# Side-chain substitutions in a nanobody against a DUF3221 protein

The site examined here, on a DUF3221 domain-containing protein from Chryseomicrobium aureum, mixes exposed leucines and aromatic rings with glutamates and basic residues. A binder must cover the nonpolar surfaces without burying the neighboring charges away from water or a partner. The binder is a nanobody (VHH), and both chains are numbered sequentially, not by an antibody scheme.

Target sequence: MKMQWLYILVVIFFLAGCQQSTQGNDEMDYLTYEGTIAAVEDGRFLVVNGASEDDIETLEPLEIVLKHNKGVWFTYEALDELSTGMTVRVMHEGSEDSLPGYGEAVEVEVLQDVD

Starting nanobody: QVQLQESGGGLVQAGGSLRLSCAASAAIFSSYVVGWYRQAPGKERAAAAAALSPNRNWAADSVKGRFTISRDNAKNTVYLQMNSLKPEDTAVYYCAALRKYPPGEFYWGQGTQVTVSS

Backbone model:
Amino acid sequence: MKMQWLYILVVIFFLAGCQQSTQGNDEMDYLTYEGTIAAVEDGRFLVVNGASEDDIETLEPLEIVLKHNKGVWFTYEALDELSTGMTVRVMHEGSEDSLPGYGEAVEVEVLQDVD
Amino acid sequence: QVQLQESGGGLVQAGGSLRLSCAASAAIFSSYVVGWYRQAPGKERAAAAAALSPNRNWAADSVKGRFTISRDNAKNTVYLQMNSLKPEDTAVYYCAALRKYPPGEFYWGQGTQVTVSS
């Protein structure tokens, strides 16, 4: 579930007329998740916030999730551009409340390539 | 759908031992990783130990050598043997089952309190 920048519009409401007054769910915004790619499988990749290069080299993907108590599997089509060890920012519309989470990546920005 | 039921928690003095049990409502080990999480007062829930595969277990550094996870496939049950307990092991302990493939299914138990007095 994504949120718009409704707080700015509420502040303006009393001075210049309302741009947006109701805080009901407006346009869908994308969420972001940042972390290190811990695994790439067919159709998906795992991102764990806080995972180190040593973690990637010495631990299985699920062990990394357990160690950090974090991680999300994302489905994505452009997996050829992704590899383990990259630091990424994933844009998505939400993930399941599980460990690891599970969601769909809308867009992936590579912040640091470590190959 | 899988339901998990924990048992075996209680009050114990530092240095003592407890054995937690987690009974699953269905056969789980071929498809799930089963483990124990704990939540100490004021802290996030974190993994303590997990049965990753028949020959591979994982334990957090804070409990390595003291906690041993094991399983009984015939009873669909996972055990956590906790030895040399310390006051910092005081927490609610949760059994969890995480689907290996495809990921996404995750089941929690209700939790069992372990209290370690000094």

All structures are computed, and every statement about binding is a prediction drawn from them, not a measurement.

In the starting model, the nanobody's V33, A47, L52, R56 and W58 face a largely helical stretch of the target from E60 to K67. CDR3 reaches the target's strand residues R44, W73 and Y102 and its loop residues S98 and L99. Each mutant is built on and compared with the baseline, the best design so far. Substituted positions always belong to the nanobody.

## The target's helical face

The first mutant combines V to E at position 33 in CDR1 with K to N at position 100 in CDR3. The pair is predicted to be tolerated, with little change in binding. Glutamate rests against target L62 as valine does, presumably through its methylene groups. Asparagine, unlike the unengaged lysine, also meets L62 and hydrogen-bonds to target W73. These additions bring no net benefit, and the baseline stays.

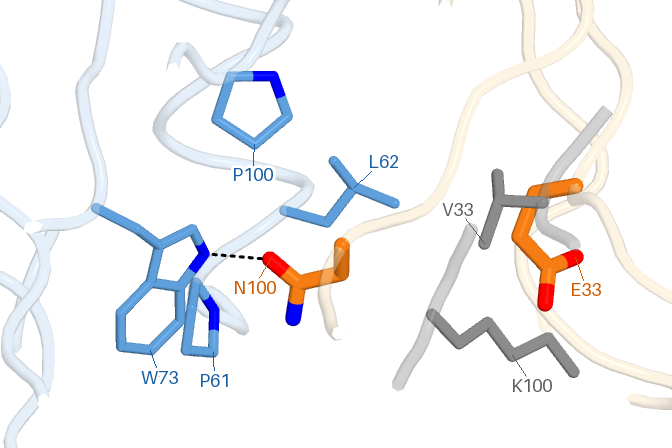
Positions 33 (V to E) and 100 (K to N) near target L62 and W73, with old side chains gray, new ones orange and target residues blue. The close-ups each come from a single predicted structure, whose polar contacts are dashed; the text goes by what most predictions agree on, which may be fewer bonds.

Changing W to F at position 58 in CDR2, together with F to Q at position 106 in CDR3, is predicted to strengthen binding greatly. The smaller ring keeps tryptophan's contacts with target L66 and K67 while releasing E63. Glutamine exchanges phenylalanine's packing against target S98 and L99 for a hydrogen bond to the L99 backbone. Elsewhere, nanobody R56 gains a hydrogen bond to the backbone of target T58, and framework Y37 leaves target L99. The smaller side chains may let the nanobody seat more closely, though their contributions cannot be separated. This mutant becomes the baseline.

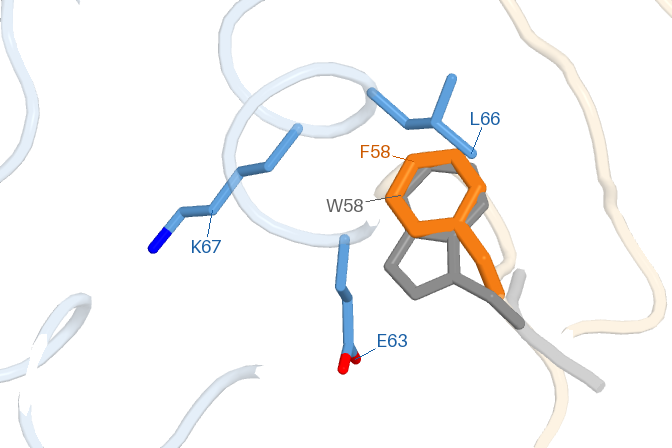
W to F at position 58, beside target E63, L66 and K67.

L to Y at position 52 in CDR2 and Q to L at position 106 are together predicted to be severely damaging. No reliable complex emerges. In the baseline, L52 lies against target E63, where a tyrosine ring may be too large, and leucine at 106 cannot supply glutamine's side-chain hydrogen bond to target L99. Either could be responsible.

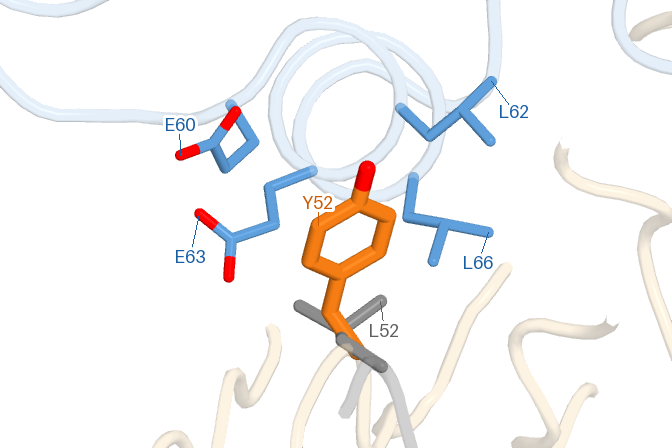
L to Y at position 52, among target E60, L62, E63 and L66.

## CDR3 and the target's strands and loop

Two CDR3 substitutions, P to N at position 102 and G to R at position 104, are predicted to be harmless, leaving binding about the same. Proline only grazes target R44, and asparagine is similarly marginal near R44 and Y102. Arginine keeps glycine's backbone hydrogen bond to target Y102, lies against that residue and forms a salt bridge with target E96. However, nanobody P103 moves from target R44 and W73 to P100, which may offset the gain. The baseline is unchanged.

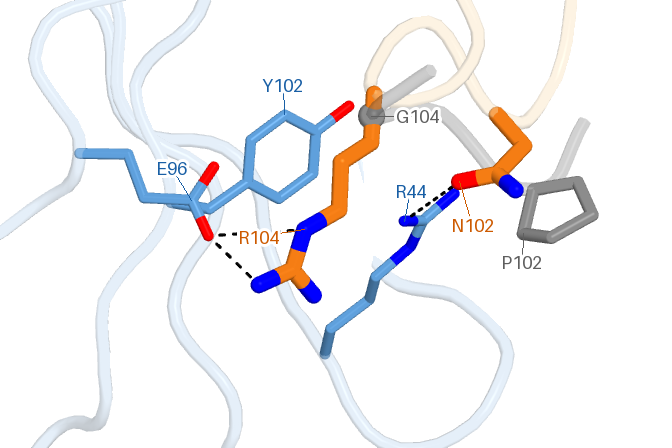
P to N at position 102 and G to R at position 104, with target R44, E96 and Y102.

A mutant with V to L at position 33 and two CDR3 changes, L to N at position 98 and Y to I at position 101, is predicted to weaken binding. Position 33 still meets target L62, and position 98 remains at the fringe of target L62 and L99, now also near P100. Isoleucine loses tyrosine's hydrogen bond to target D42, while the backbone of nanobody P103 gains one to target R44. Placing a polar amide near leucines may be costly, but the contacts single out no cause.

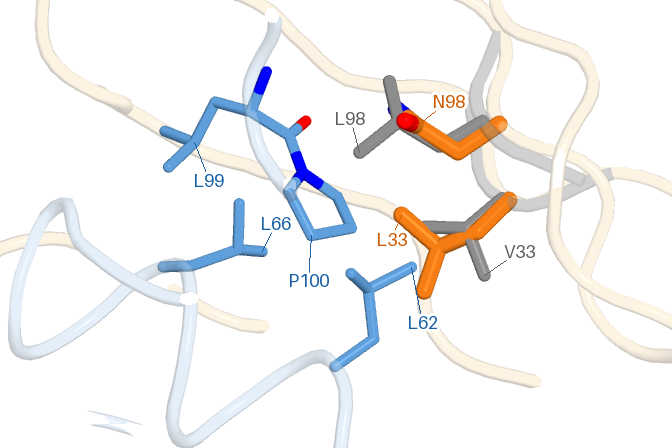
V to L at position 33 and L to N at position 98 near target L62, L66, L99 and P100, with the old binder laid onto the new pose.

## CDR2 over target L66 and K67

Replacing R with W at position 56 and F with L at position 58, both in CDR2, is predicted to destabilize the complex severely. The model cannot place this mutant with confidence. Tryptophan lacks the charge for arginine's salt bridge to target E63, and leucine removes the flat ring that covers target L66 and K67. Both losses plausibly matter.

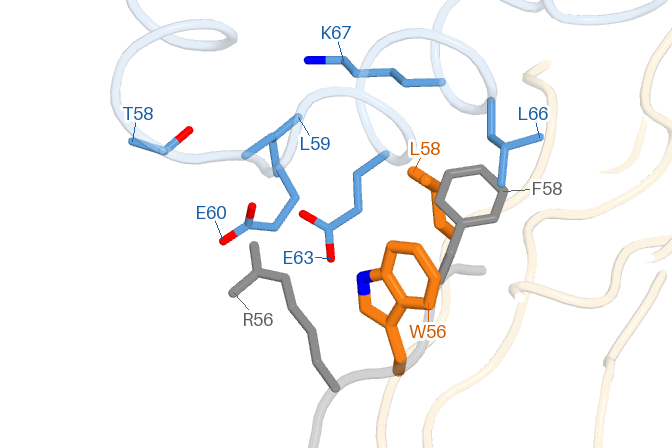
R to W at position 56 and F to L at position 58, along target T58, E60, E63, L66 and K67.

With F to Y at position 58, L to M at position 98 and Y to V at position 101, the mutant is predicted to be tolerated but no better than the baseline, which stays. Tyrosine preserves the ring's contacts with target L66 and K67 and adds a hydrogen bond to the L66 backbone. Methionine, like leucine, only brushes target L99. Valine gives up the hydrogen bond to target D42, suggesting that this bond is dispensable or compensated here.

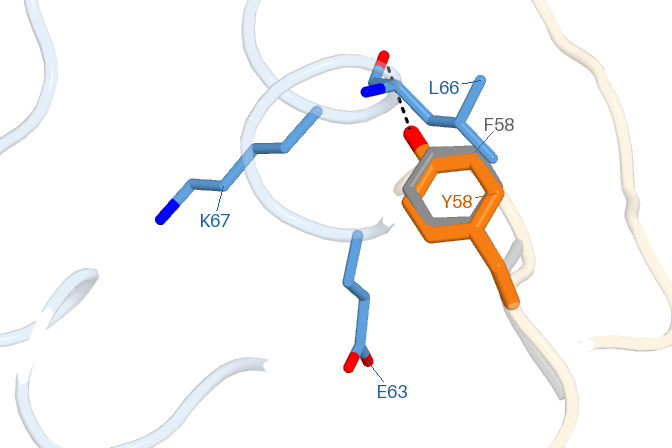
F to Y at position 58, next to target E63, L66 and K67.

The combination of F to Q at position 58, L to I at position 98 and Y to F at position 101 is predicted to be very harmful. Its binding geometry is uncertain. The preceding mutant accommodates a nonpolar replacement at 98 and the loss of the hydroxyl at 101, so suspicion falls on position 58. A flexible, polar glutamine is probably a poor cover for target L66 and the hydrocarbon stem of K67.

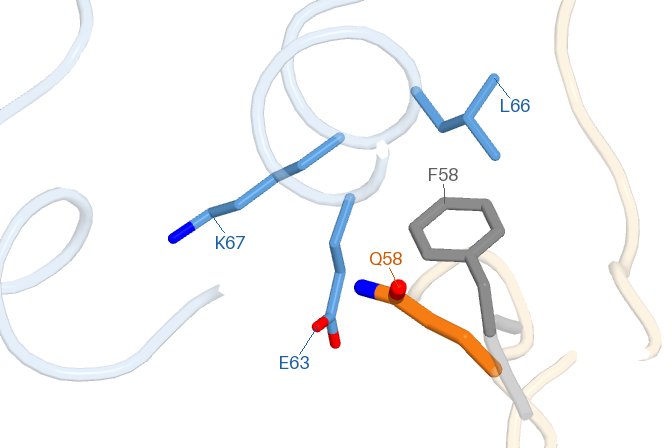
F to Q at position 58 near target E63, L66 and K67, with the mutant laid onto the baseline pose.

## Position 52 and the tip of CDR3

V to D at position 33, paired with L to T at position 52, is predicted to weaken binding. Aspartate still contacts target L62. Threonine keeps leucine's contact with target E63 and adds a hydrogen bond to it. That bond may not repay the loss of nonpolar surface, and aspartate holds its charge closer to L62 than the longer glutamate tolerated earlier would need to.

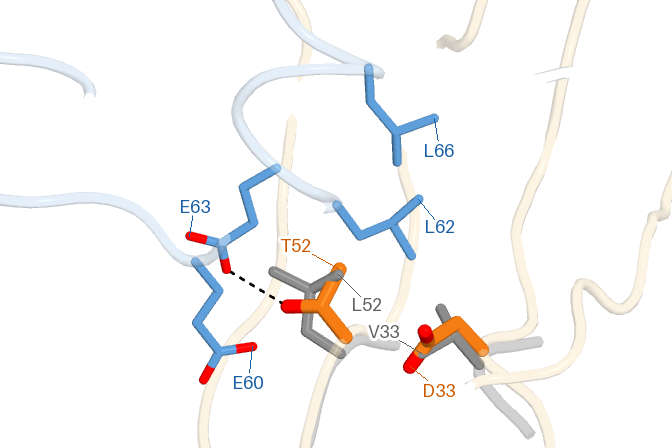
V to D at position 33 and L to T at position 52, facing target E60, L62, E63 and L66.

Substituting I for L at position 98 and V for P at position 103 in CDR3 is predicted to be damaging. Position 98 stays peripheral, near target L99. Proline lies against target R44 and W73, whereas valine meets R44 and Y102, and nanobody R56 loses its hydrogen bond to target T58. Proline restricts the backbone, so its removal may loosen the loop and disturb the wider fit.

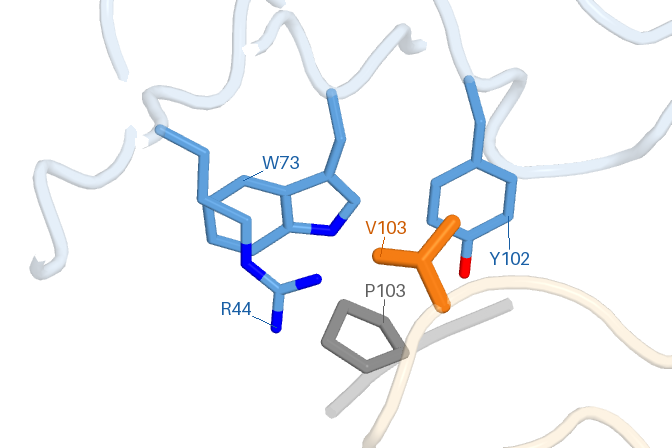
P to V at position 103, beside target R44, W73 and Y102.

F to Q at position 58 returns, now with P to F at position 103, and is predicted to destabilize the complex markedly. No dependable pose is found. The mutant removes the ring over target L66 and K67 and puts a bulky side chain where proline fits against target R44 and W73. Both mutants carrying Q58 fare badly, so the effect of F103 cannot be judged here.

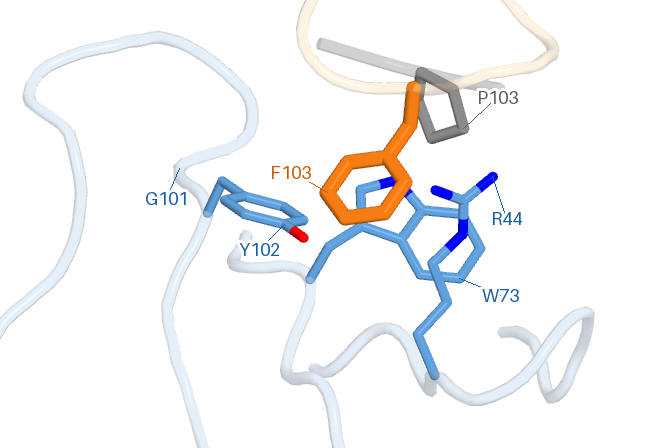
P to F at position 103, among target R44, W73, G101 and Y102.

L to I at position 52, combined with P to N at position 102 and G to R at position 104, is predicted to be advantageous. The CDR3 pair behaves as before: N102 stays marginal, R104 engages target E96 and Y102, and P103 shifts to target P100. The backbone of nanobody Y101 also gains a hydrogen bond to target R44. Because that pair alone is neutral, the gain points to isoleucine, at least in this background. It touches target E63 just as leucine does, so any benefit from its branched shape is an inference. All three substitutions enter the baseline.

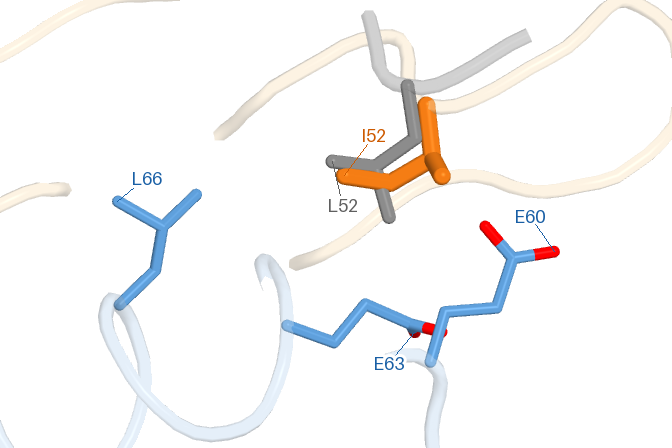
L to I at position 52, near target E60, E63 and L66.

## The acidic patch at target E60 and E63

R to S at position 56 with R to K at position 104 is predicted to weaken binding sharply. In the baseline, R56 lies along target E60 and E63, forms a salt bridge with E63 and hydrogen-bonds to the T58 backbone. Serine scarcely reaches E63. Lysine stays against target Y102 but loses the backbone hydrogen bond there and the salt bridge to E96. New contacts from nanobody L98 to target L62, and from Y101 to target E41 and W73, apparently do not compensate.

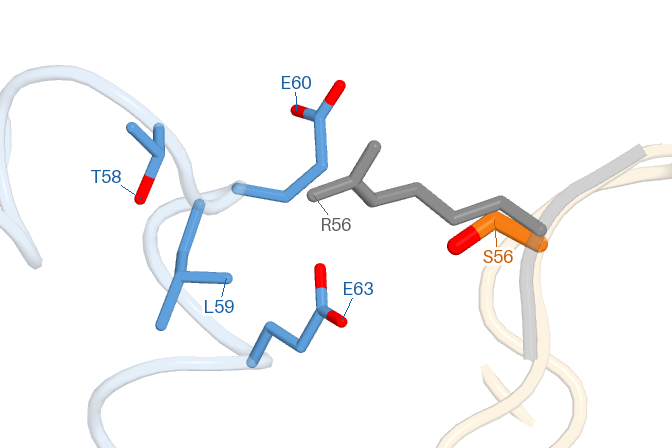
R to S at position 56, with target T58, L59, E60 and E63.

Two CDR2 substitutions, A to P at position 50 and R to A at position 56, are predicted to be highly damaging. The model settles on no trustworthy arrangement. Alanine at 56 has neither the reach nor the charge to engage the target glutamates. A50 makes only slight contact with target L66, but proline there could distort the nanobody's backbone.

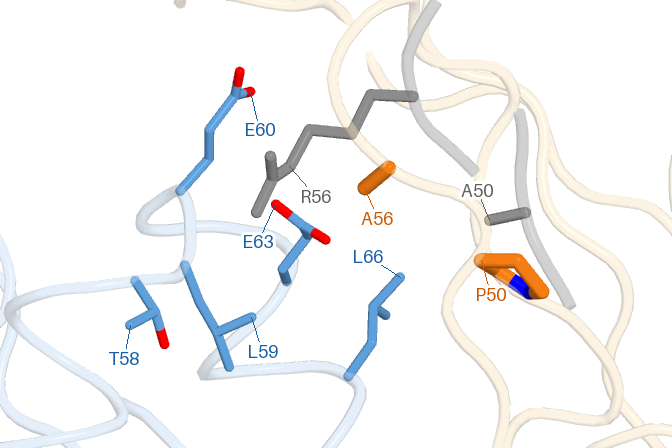
A to P at position 50 and R to A at position 56 near target T58, E60, E63 and L66, with the mutant laid onto the baseline pose.

For R to K at position 56 with L to N at position 98, the predicted effect is harmful. Lysine keeps the contacts with target E60 and E63, including the E63 salt bridge, but not the hydrogen bond to T58. Asparagine remains at the edge of target L99. The loss is milder than in the other mutants at 56, suggesting that positive charge does part of arginine's job. N98 also appears in an earlier weakened mutant and may share the blame.

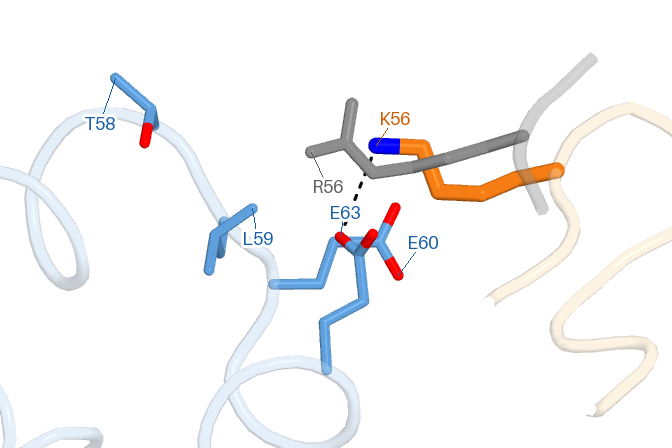
R to K at position 56, facing target T58, L59, E60 and E63.

Introducing Y for R at position 56 and F for P at position 103 is predicted to destabilize the complex greatly. The docking is too uncertain to assign new contacts. Tyrosine offers the target glutamates no countercharge, and phenylalanine replaces the compact proline now resting on target P100. Either change could account for the result.

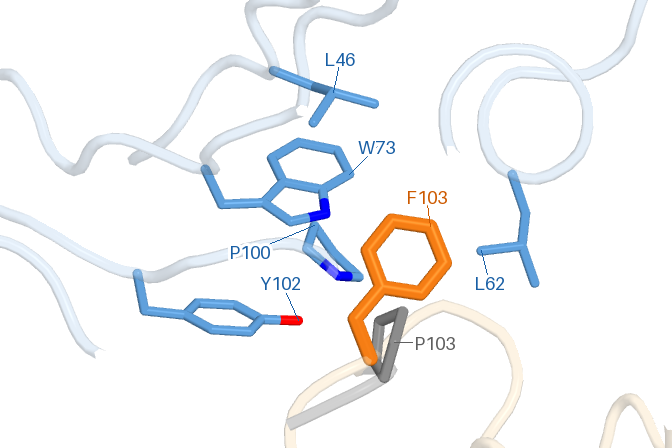
P to F at position 103 near target L62, W73, P100 and Y102, with the mutant laid onto the baseline pose.

## CDR3 charges and the helix contacts

K to R at position 100 and N to D at position 102 are together predicted to be helpful. Neither new side chain contacts the target consistently, and the old ones do little more, with N102 only grazing target R44 and Y102. Nanobody I52 gains contact with target L62 and P103 regains target W73, while R104 loses its E96 salt bridge and its backbone bond to Y102. A change in loop shape, or aspartate's attraction to nearby target R44, could contribute, but direct contacts do not explain the gain. Both substitutions are carried into the baseline.

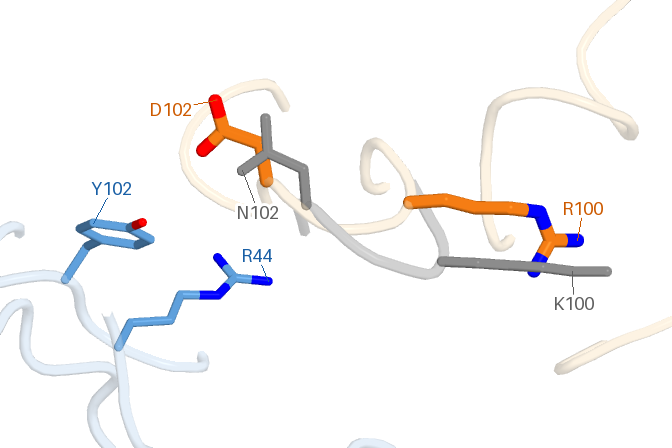
K to R at position 100 and N to D at position 102, with target R44 and Y102.

A mutant carrying V to T at position 33 and R to W at position 56 is predicted to weaken binding drastically. It yields no convincing complex. Threonine is close to valine in size, though more polar against target L62. The likelier cause is the loss of R56, which in this baseline forms salt bridges with both target E60 and E63.

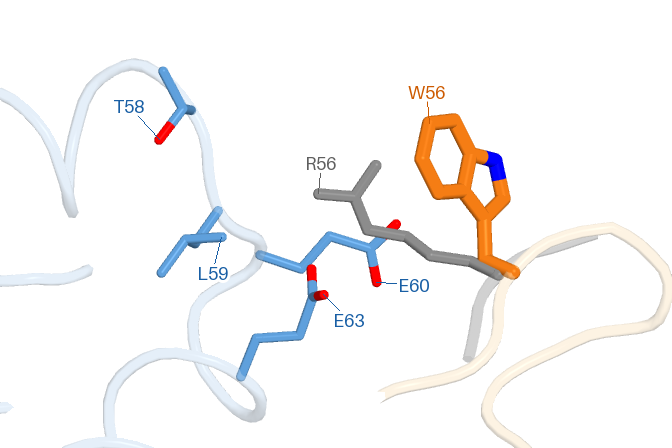
R to W at position 56 near target T58, L59, E60 and E63, with the mutant laid onto the baseline pose.

Exchanging F for H at position 58 and Q for T at position 106 is predicted to be very harmful. The model again gives no secure placement. Q106 now only skims target S98 and L99, whereas F58 lies against target E63, L66 and K67. Histidine's smaller, more polar ring is therefore the stronger suspect, although threonine is not cleared.

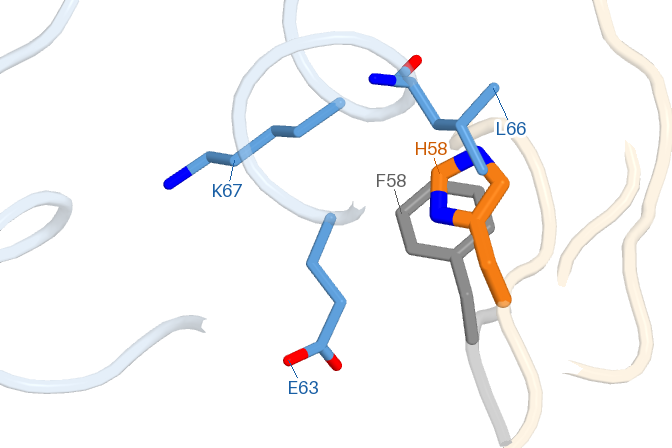
F to H at position 58, beside target E63, L66 and K67.

## The whole interface

The best design carries I52, F58, R100, D102, R104 and Q106 in place of the starting residues. It is predicted to bind far more strongly than the starting nanobody, and its interface is modelled with confidence.

Final nanobody: QVQLQESGGGLVQAGGSLRLSCAASAAIFSSYVVGWYRQAPGKERAAAAAAISPNRNFAADSVKGRFTISRDNAKNTVYLQMNSLKPEDTAVYYCAALRRYDPREQYWGQGTQVTVSS

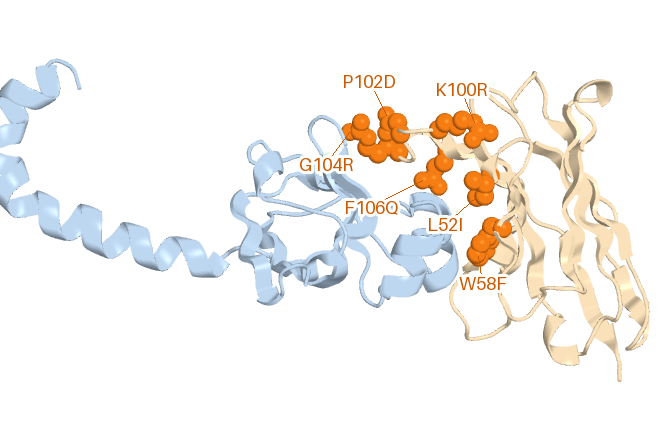
The final complex, with the target pale blue, the nanobody pale orange and side chains that differ from the start as orange spheres.

The predictions favor an interface centered on CDR2, although most evidence comes from combined substitutions. Position 56 is best served by arginine, which pairs with target E60 and E63 and reaches the T58 backbone. Position 58 favors phenylalanine or tyrosine over target L66 and K67, and position 52 favors nonpolar isoleucine against target L62 and E63. Around them, V33 meets target L62, framework Y37 and A47 cover target L66, and framework E44 and R45 hydrogen-bond to target N69.

In CDR3, the models favor proline at 103 against target W73 and P100, with the Y101 backbone bonded to target R44. R104 lies along target E96 and Y102, though its salt bridge appears dispensable. R100, D102 and Q106 belong to favorable combinations but make little direct contact in the end.

The predictions argue against uncharged residues at 56, against leucine, glutamine or histidine at 58, and against replacing P103. More tentatively, they disfavor tyrosine or threonine at 52 and asparagine at 98. An added hydrogen bond or salt bridge does not by itself improve predicted binding, and is best sought while keeping the CDR2 arginine and the nonpolar cover of the target helix intact.